# Reading an Acidic Helical Surface: What Makes a Better Binder?

Our target is a bacterial transcriptional regulator; the sequence shown may be only one of its domains.

Target sequence: MATEIQTAQDIWPQLSSIVFVPRTERGYQQLSTLREELIALIGESENHPLISLMEVVETLIEKYESEQESAEREDWYALSMQ

Against it we set a minibinder of 91 residues, built mostly of helices.

Starting binder: IAELIRRLDDEQFLEVLEELRRLYVEVARRYPDDPAARRFLRGLRRLFRPPGPSQAARNHLFFIARRLRNDPDGRPYYEAVIDIMRRILAQ

A model of the two together, with the target as the first chain:
Amino acid sequence: MATEIQTAQDIWPQLSSIVFVPRTERGYQQLSTLREELIALIGESENHPLISLMEVVETLIEKYESEQESAEREDWYALSMQ
Amino acid sequence: IAELIRRLDDEQFLEVLEELRRLYVEVARRYPDDPAARRFLRGLRRLFRPPGPSQAARNHLFFIARRLRNDPDGRPYYEAVIDIMRRILAQ
């Protein structure tokens, strides 16, 4: 009945060190490193079991980048022209 | 997607990257506030970081194309990326 909450209580303390909402530059860099490792591991596979983890990690990264982009729009735009 | 990327030799892959840089500038100019455009452009920046035609760069292009294919708002960008690869392969 509450099996999913019991599972979360059992797993989350370890999992939360690698999957979390980034609130600092350090956390963002940690997730970015994980994303790069996942891209390398998954390669060109269409059905790798870790694809869903990569999608979660990407979503968390995009949230952070979108928030920073609002404050740094011109710098980001200028840098991309290199 | 994977087959197209595998068919590109190193010179063709670099040509694809150059065309994607041109696309980046045009999308940034035309759609500066569109969330789907901004997601696409962020992905392209990550693709542009590795120098040269490495397997890492190819994996990144595959990831970007796959993500765009699965995003309803990203469909025009997906088609543009696919069209660039097909055009260069047809040379």

Look first at the target's site. Its helices offer many acids (E36, E55, E58, E62, E65, E69), two bases (R35, R73) and a few greasy side chains (I39, I42, I51, M54). A short loop, G43 to E46, adds two more glutamates. What should a binder bring to such a surface?

We try swaps on the running best, and a design replaces it only if predicted to bind better. Structures and outcomes alike are computed, not measured in any experiment.

## Charged and aromatic positions on helices 3 and 4

What happens if the binder gives up two arginines, with R46E on helix 3 and R69I on helix 4?

Result: the pair is predicted to impair binding, so the starting binder remains the running best. Neither version is placed confidently on the target, so we have no contacts to compare. Losing positive charge beside so many target glutamates may be the cost, but the two swaps cannot be separated.

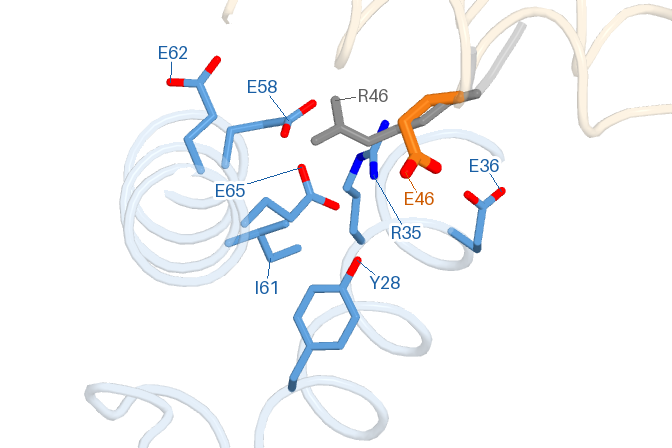
Close-up of R46E, old side chain gray and new one orange, with the target's Y28, R35, E36, E58, I61, E62 and E65 in blue. Each close-up shows one of several predicted models, with close polar atoms joined by dashes; the text goes by what most predictions agree on, which may be fewer bonds.

Now keep the charge and change only its carrier. What does R66K do on helix 4?

Result: this single swap is computed to be unfavorable, and R66 stays. Again no reliable pose shows what either side chain touches. Both are positive, so net charge does not explain the loss; arginine's greater capacity for hydrogen bonds may.

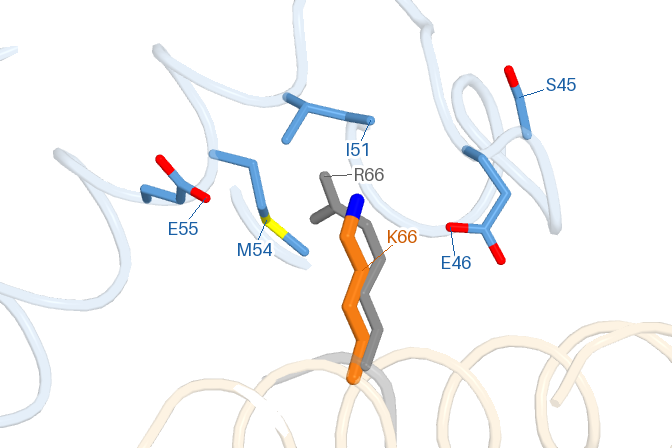
Close-up of R66K, with the target's S45, E46, I51, M54 and E55.

Does helix 4 need an aromatic ring at position 63, or will a branched aliphatic do? The swap is F63I.

Result: it is predicted to impair binding, and F63 is kept. The contacts are unresolved on both sides of the swap. Isoleucine is still hydrophobic, so the loss may lie in the missing ring.

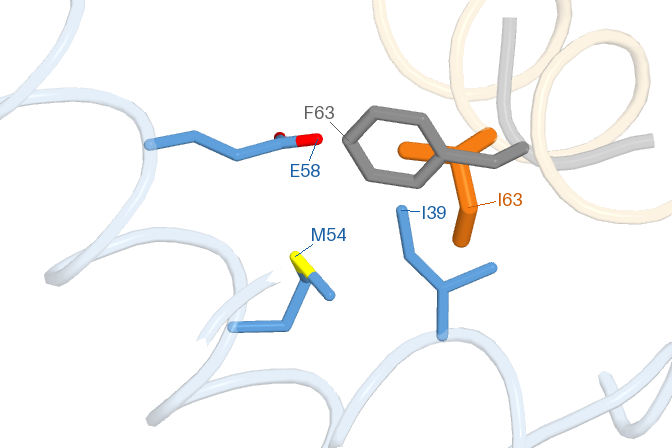
Close-up of F63I, with the target's I39, M54 and E58.

Consider four swaps at once: Y24I on helix 2, R39K and R46K on helix 3, and F62E on helix 4. Can the binder absorb them all?

Result: the set is computed to be unfavorable, and none is carried forward. With no trustworthy pose, the contacts cannot say which swap matters. F62E adds a negative charge against an acidic target, a plausible cost, but only one candidate among four.

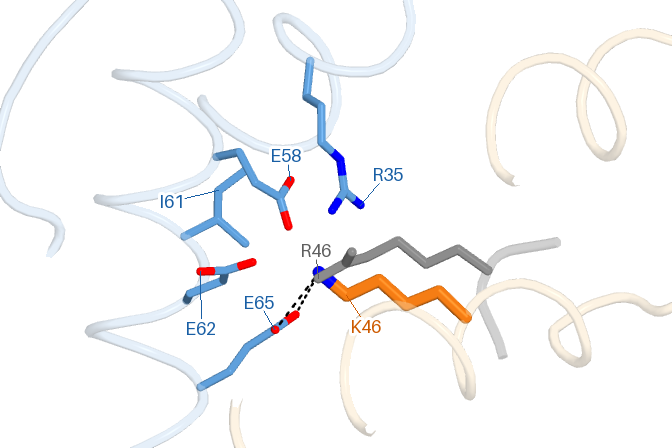
Close-up of R46K, with the target's R35, E58, I61, E62 and E65.

And a small polar change on helix 4, N59T?

Result: binding is predicted to stay about the same, so the running best is unchanged. The model gives no dependable contacts for N59 or T59. Both are uncharged and polar, which may be why little shifts.

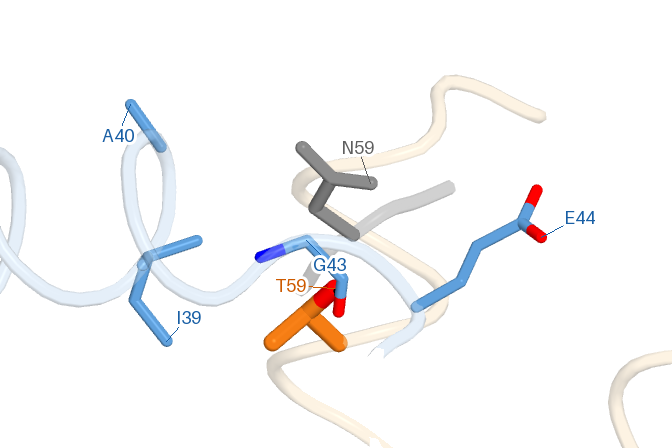
Close-up of N59T, with the target's I39, A40, G43 and E44.

## Helix 2 and its partners

How much does the tyrosine on helix 2 matter? Y24S removes its ring.

Result: the swap is computed to be neutral, and Y24 stays. The tyrosine's contacts are unknown, but the new serine holds no lasting contact with the target. A position that touches little could well tolerate such a change.

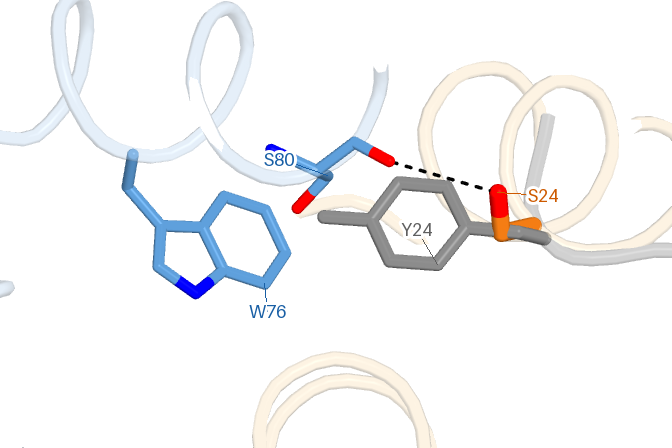
Close-up of Y24S, with the target's W76 and S80.

Would another positive charge on helix 2 help against an acidic target? Try A28K.

Result: predicted binding is about unchanged, and the lysine is not carried forward. No contact is resolved for A28 or K28. Added charge may count for little unless it meets an acid.

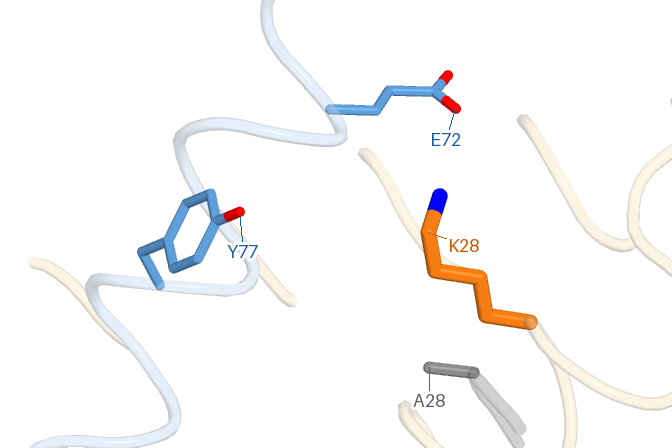
Close-up of A28K, with the target's E72 and Y77.

Next comes a mixed set: Y24H on helix 2, P32L in a loop, L41V on helix 3 and F62L on helix 4. Which way does it tip?

Result: neither way; the design is computed to be about as good as the running best, which stands. The pose is too uncertain to show contacts. The four may each be mild, or gains and losses may cancel.

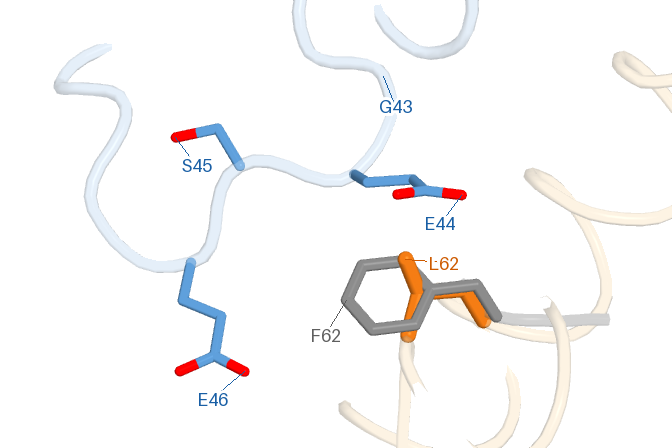
Close-up of F62L, with the target's G43, E44, S45 and E46.

What if R46E returns, this time beside Y24W on helix 2?

Result: the pair is predicted to make no real difference, and neither swap is kept. Contacts are unresolved once more. This is a useful caution: R46E came with a loss beside R69I but not here. Perhaps R69I carried that loss, or perhaps W24 offsets this one.

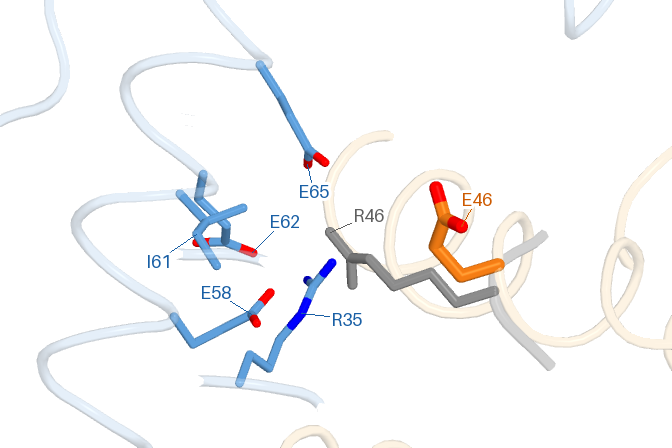
Close-up of R46E, with the target's R35, E58, I61, E62 and E65.

Now lengthen two alanines, with A2Q on helix 1 and A28I on helix 2. Does extra reach pay?

Result: it is computed to be neutral, and both alanines remain. Nothing can be read from the contacts, which are not modelled with confidence. Length alone, polar or greasy, brings no visible gain.

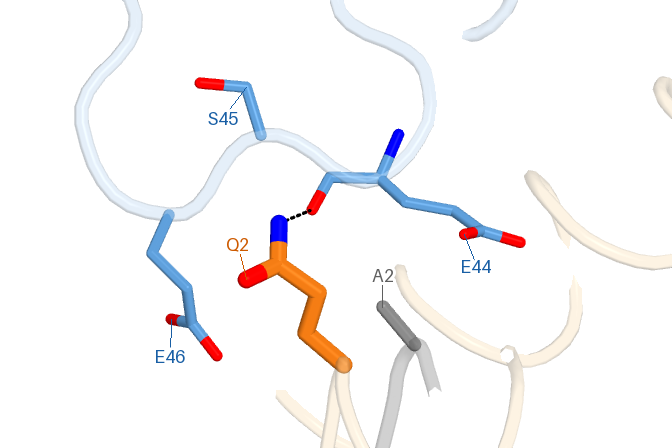
Close-up of A2Q, with the target's E44, S45 and E46.

One more look at helix 2: what does Y24H do by itself?

Result: predicted binding is again about the same, and Y24 is retained. H24 finds no stable partner on the target, while the tyrosine's own contacts are unknown. As with serine, a position with little to touch would explain the indifference.

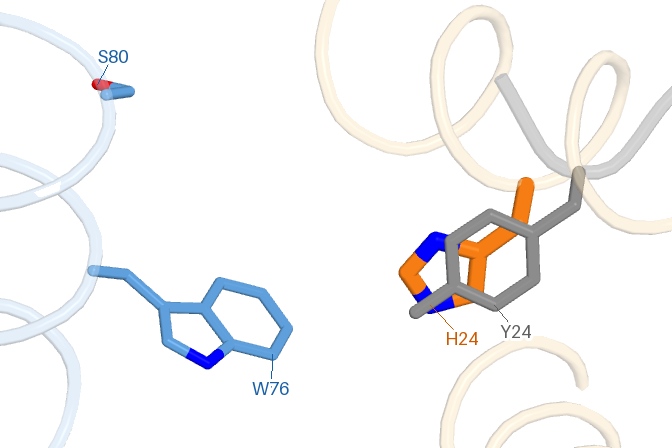
Close-up of Y24H, with the target's W76 and S80.

## The N-terminus and helix 4

Move to the very first residue. What does I1M change?

Result: the swap is predicted to improve binding, and M1 joins the running best. The isoleucine's contacts were not resolved; the methionine makes slight contact with the target's E46. Methionine's longer, more flexible side chain may suit this edge, though so light a touch hardly accounts for the gain.

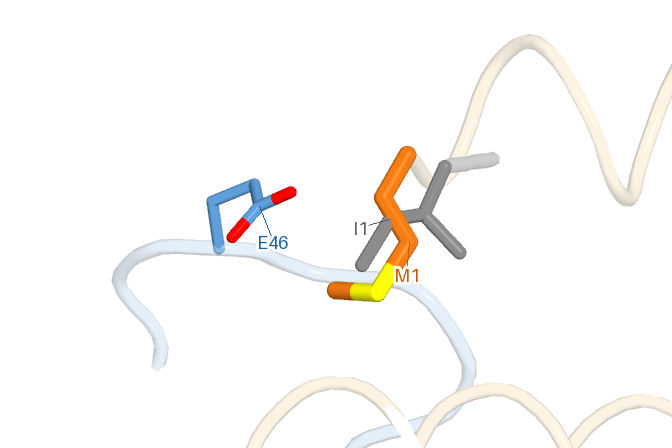
Close-up of I1M, with the target's E46.

What follows from three new acids, A2E on helix 1 with R38E and R45E on helix 3, plus F63V on helix 4?

Result: the set is computed to be strongly unfavorable, and the running best stands. Before the swaps, A2 lightly meets the target's E44 and E46, and R38 its E69. R45 forms salt bridges with E69 and E74 and rests against W76, while F63 packs against I39, M54 and E58. Afterwards no confident pose remains. Acids facing target acids probably repel, but F63V may share the blame.

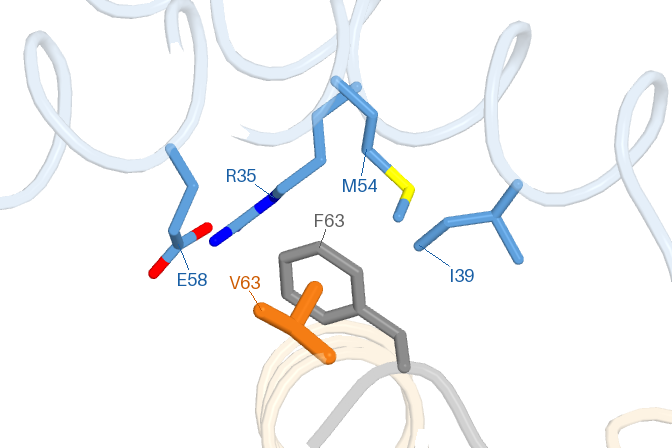
Close-up of F63V, with the target's R35, I39, M54 and E58.

Can proline replace histidine on helix 4? The swap is H60P.

Result: it is predicted to impair binding, so H60 stays. The histidine hydrogen-bonds to the target's E36 and packs against its I39; with proline, the pose is no longer reliable. Proline's side chain cannot hydrogen-bond, which is a likely part of the loss.

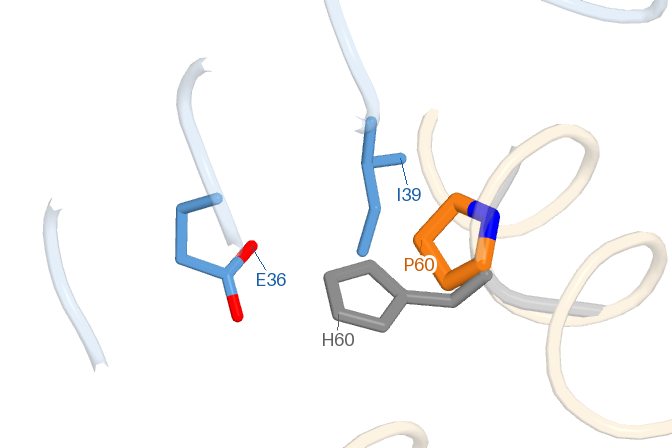
Close-up of H60P, with the target's E36 and I39.

Back to the first residue: would M1H do better beside a glutamate?

Result: it is computed to be unfavorable, and M1 is kept. M1 only grazes the target's E46, and H1 has no dependable pose. Contacts this thin do not explain the result.

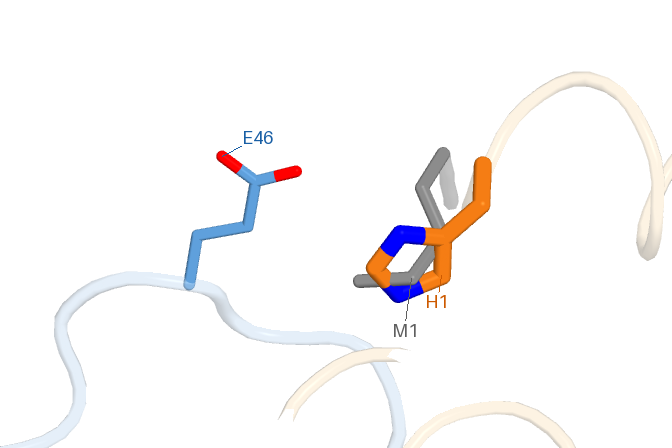
Close-up of M1H, with the target's E46.

## The helix 3–helix 4 junction and the target's loop

Take P50V, in the loop between helices 3 and 4, together with F63H on helix 4. What does the pair do?

Result: it is predicted to improve binding greatly, and both swaps are carried forward. Position 50 has no lasting target contact before or after. At 63, phenylalanine packs against the target's I39, M54 and E58; histidine packs against I39, I42 and M54, and its side chain hydrogen-bonds to the backbone of G43. Elsewhere, A2 gains a backbone hydrogen bond to E46, Q55 one to E44, and R66 a salt bridge with E58, while R46 loses its own with E58. Histidine's mix of ring and polarity may suit this spot, but P50V was never tested apart.

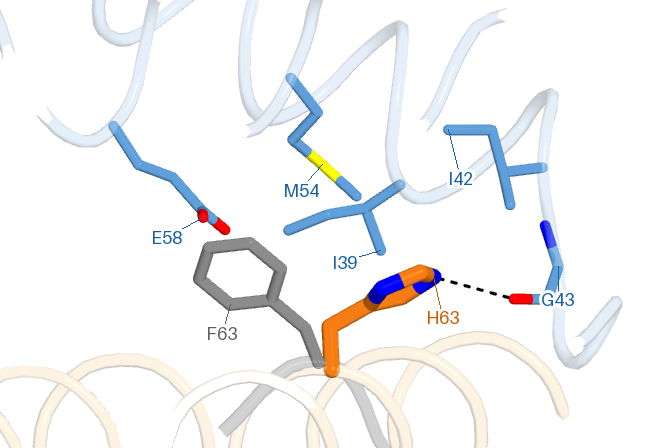
Close-up of F63H, with the target's I39, I42, G43, M54 and E58.

Now four together: G43H on helix 3, and F62M, L68A and N70Q on helix 4. Do they add anything?

Result: the set is predicted to improve binding, and all four enter the running best. H43, where glycine had no stable contact, packs against the target's E58 and hydrogen-bonds to E62. M62 keeps F62's packing on E44 but not that on S45 and E46. Q70 packs against E55, which N70 met only lightly; position 68 stays out of contact. Nearby, R46 regains a salt bridge with E58 and A2 packs on E44. H63 exchanges its G43 hydrogen bond for one to E58 and leaves I42, and R42 loses its salt bridge with E62. New polar contacts with glutamates may help, but no single swap earns the credit.

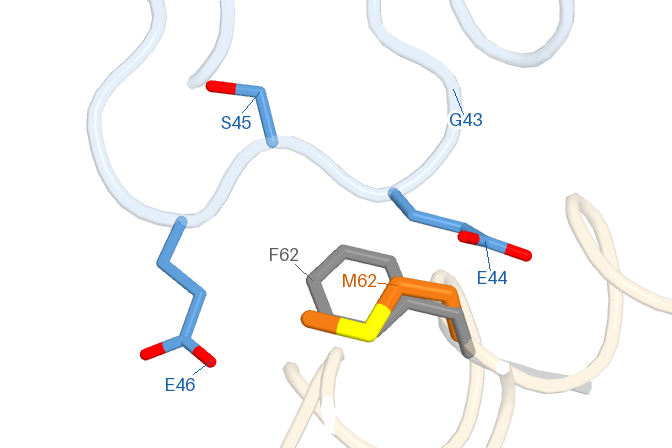
Close-up of F62M, with the target's G43, E44, S45 and E46.

What if I5R adds a charge on helix 1 while R42L and R46K alter helix 3 and Q55L alters helix 4?

Result: the set is computed to be strongly unfavorable, and none is kept. R5 touches the target's E44 as lightly as I5 did. L42 still packs against E65 but loses R42's salt bridges with E65 and E69. K46 keeps the bridge to E65, loses the one to E58 and still sits close to R35, a like charge. L55 loses Q55's hydrogen bond to E44, and the backbone hydrogen bonds from M1 and A2 to E46 also go. The lost polar contacts probably matter, though their shares are unknown.

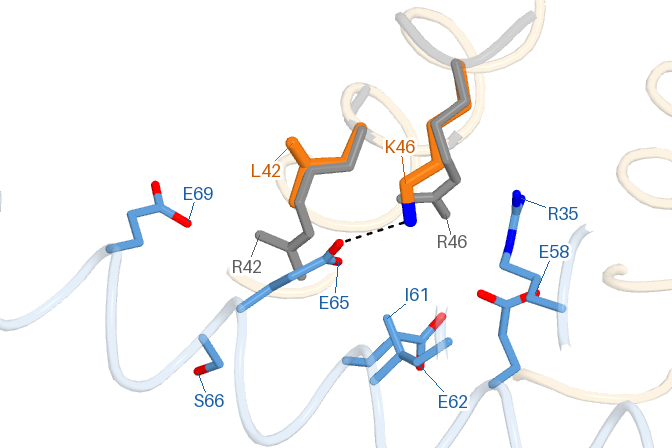
Close-up of R46K and R42L, with the target's R35, E58, I61, E62, E65, S66 and E69.

Can tyrosine stand in for histidine on helix 4? H60Y comes with M85I on helix 5.

Result: the pair is predicted to impair binding, and the running best holds. Y60 keeps both the hydrogen bond to the target's E36 and the packing on I39, and position 85 has no steady contact either way. The contacts do not explain the loss.

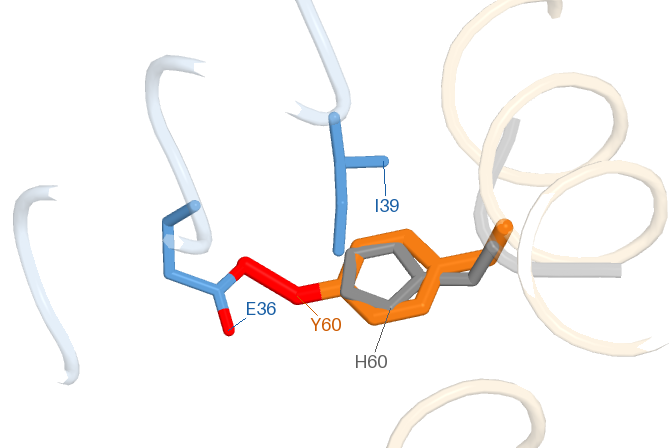
Close-up of H60Y, with the target's E36 and I39.

The overall best is therefore the design carrying I1M, P50V, F63H, G43H, F62M, L68A and N70Q, predicted to bind far better than the start.

Final binder: MAELIRRLDDEQFLEVLEELRRLYVEVARRYPDDPAARRFLRHLRRLFRVPGPSQAARNHLMHIARRARQDPDGRPYYEAVIDIMRRILAQ

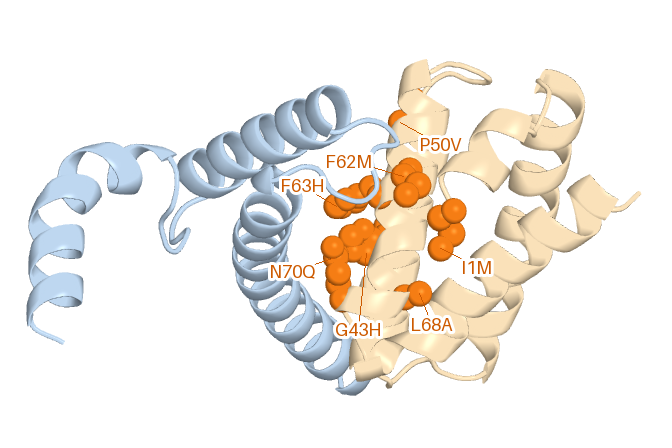
The whole final complex, target pale blue and binder pale orange, with the side chains that differ from the start as orange spheres.

## What this target wants from a binder

The predictions favor positive charge on helix 3. In the final model, the binder's R38, R42 and R46 form salt bridges with the target's E58, E65 and E69, while R67 on helix 4 reaches E62. Arginine looks the safer choice: R66K alone was unfavorable, and R46K appeared only in losing sets. R46E, however, was once neutral, so R46 may not be indispensable. New acids facing these glutamates are best avoided. The target's R73 is the exception, and the binder's D33 pairs with it.

Helix 4 favors side chains that combine packing with hydrogen bonding. H60 meets E36 and I39, and both replacements tried were unfavorable, though tyrosine came with M85I. H63 meets I39, M54 and E58; isoleucine was unfavorable there even in place of phenylalanine, while histidine's gain came alongside P50V. Q55, bonded to E44, is worth keeping, and H43, M62 and Q70 are reasonable choices whose separate worth is unknown.

Around the target's loop, R66 hydrogen-bonds to the backbone of G43 and S45. At the N-terminus, methionine is favored over isoleucine and histidine at position 1, and a small A2 lets the chain sit close to E44 and E46, where another acid is a poor bet.

Position 24 is forgiving: serine and histidine alone changed little. Effort is better spent where the binder meets the target's glutamates and its small greasy patch.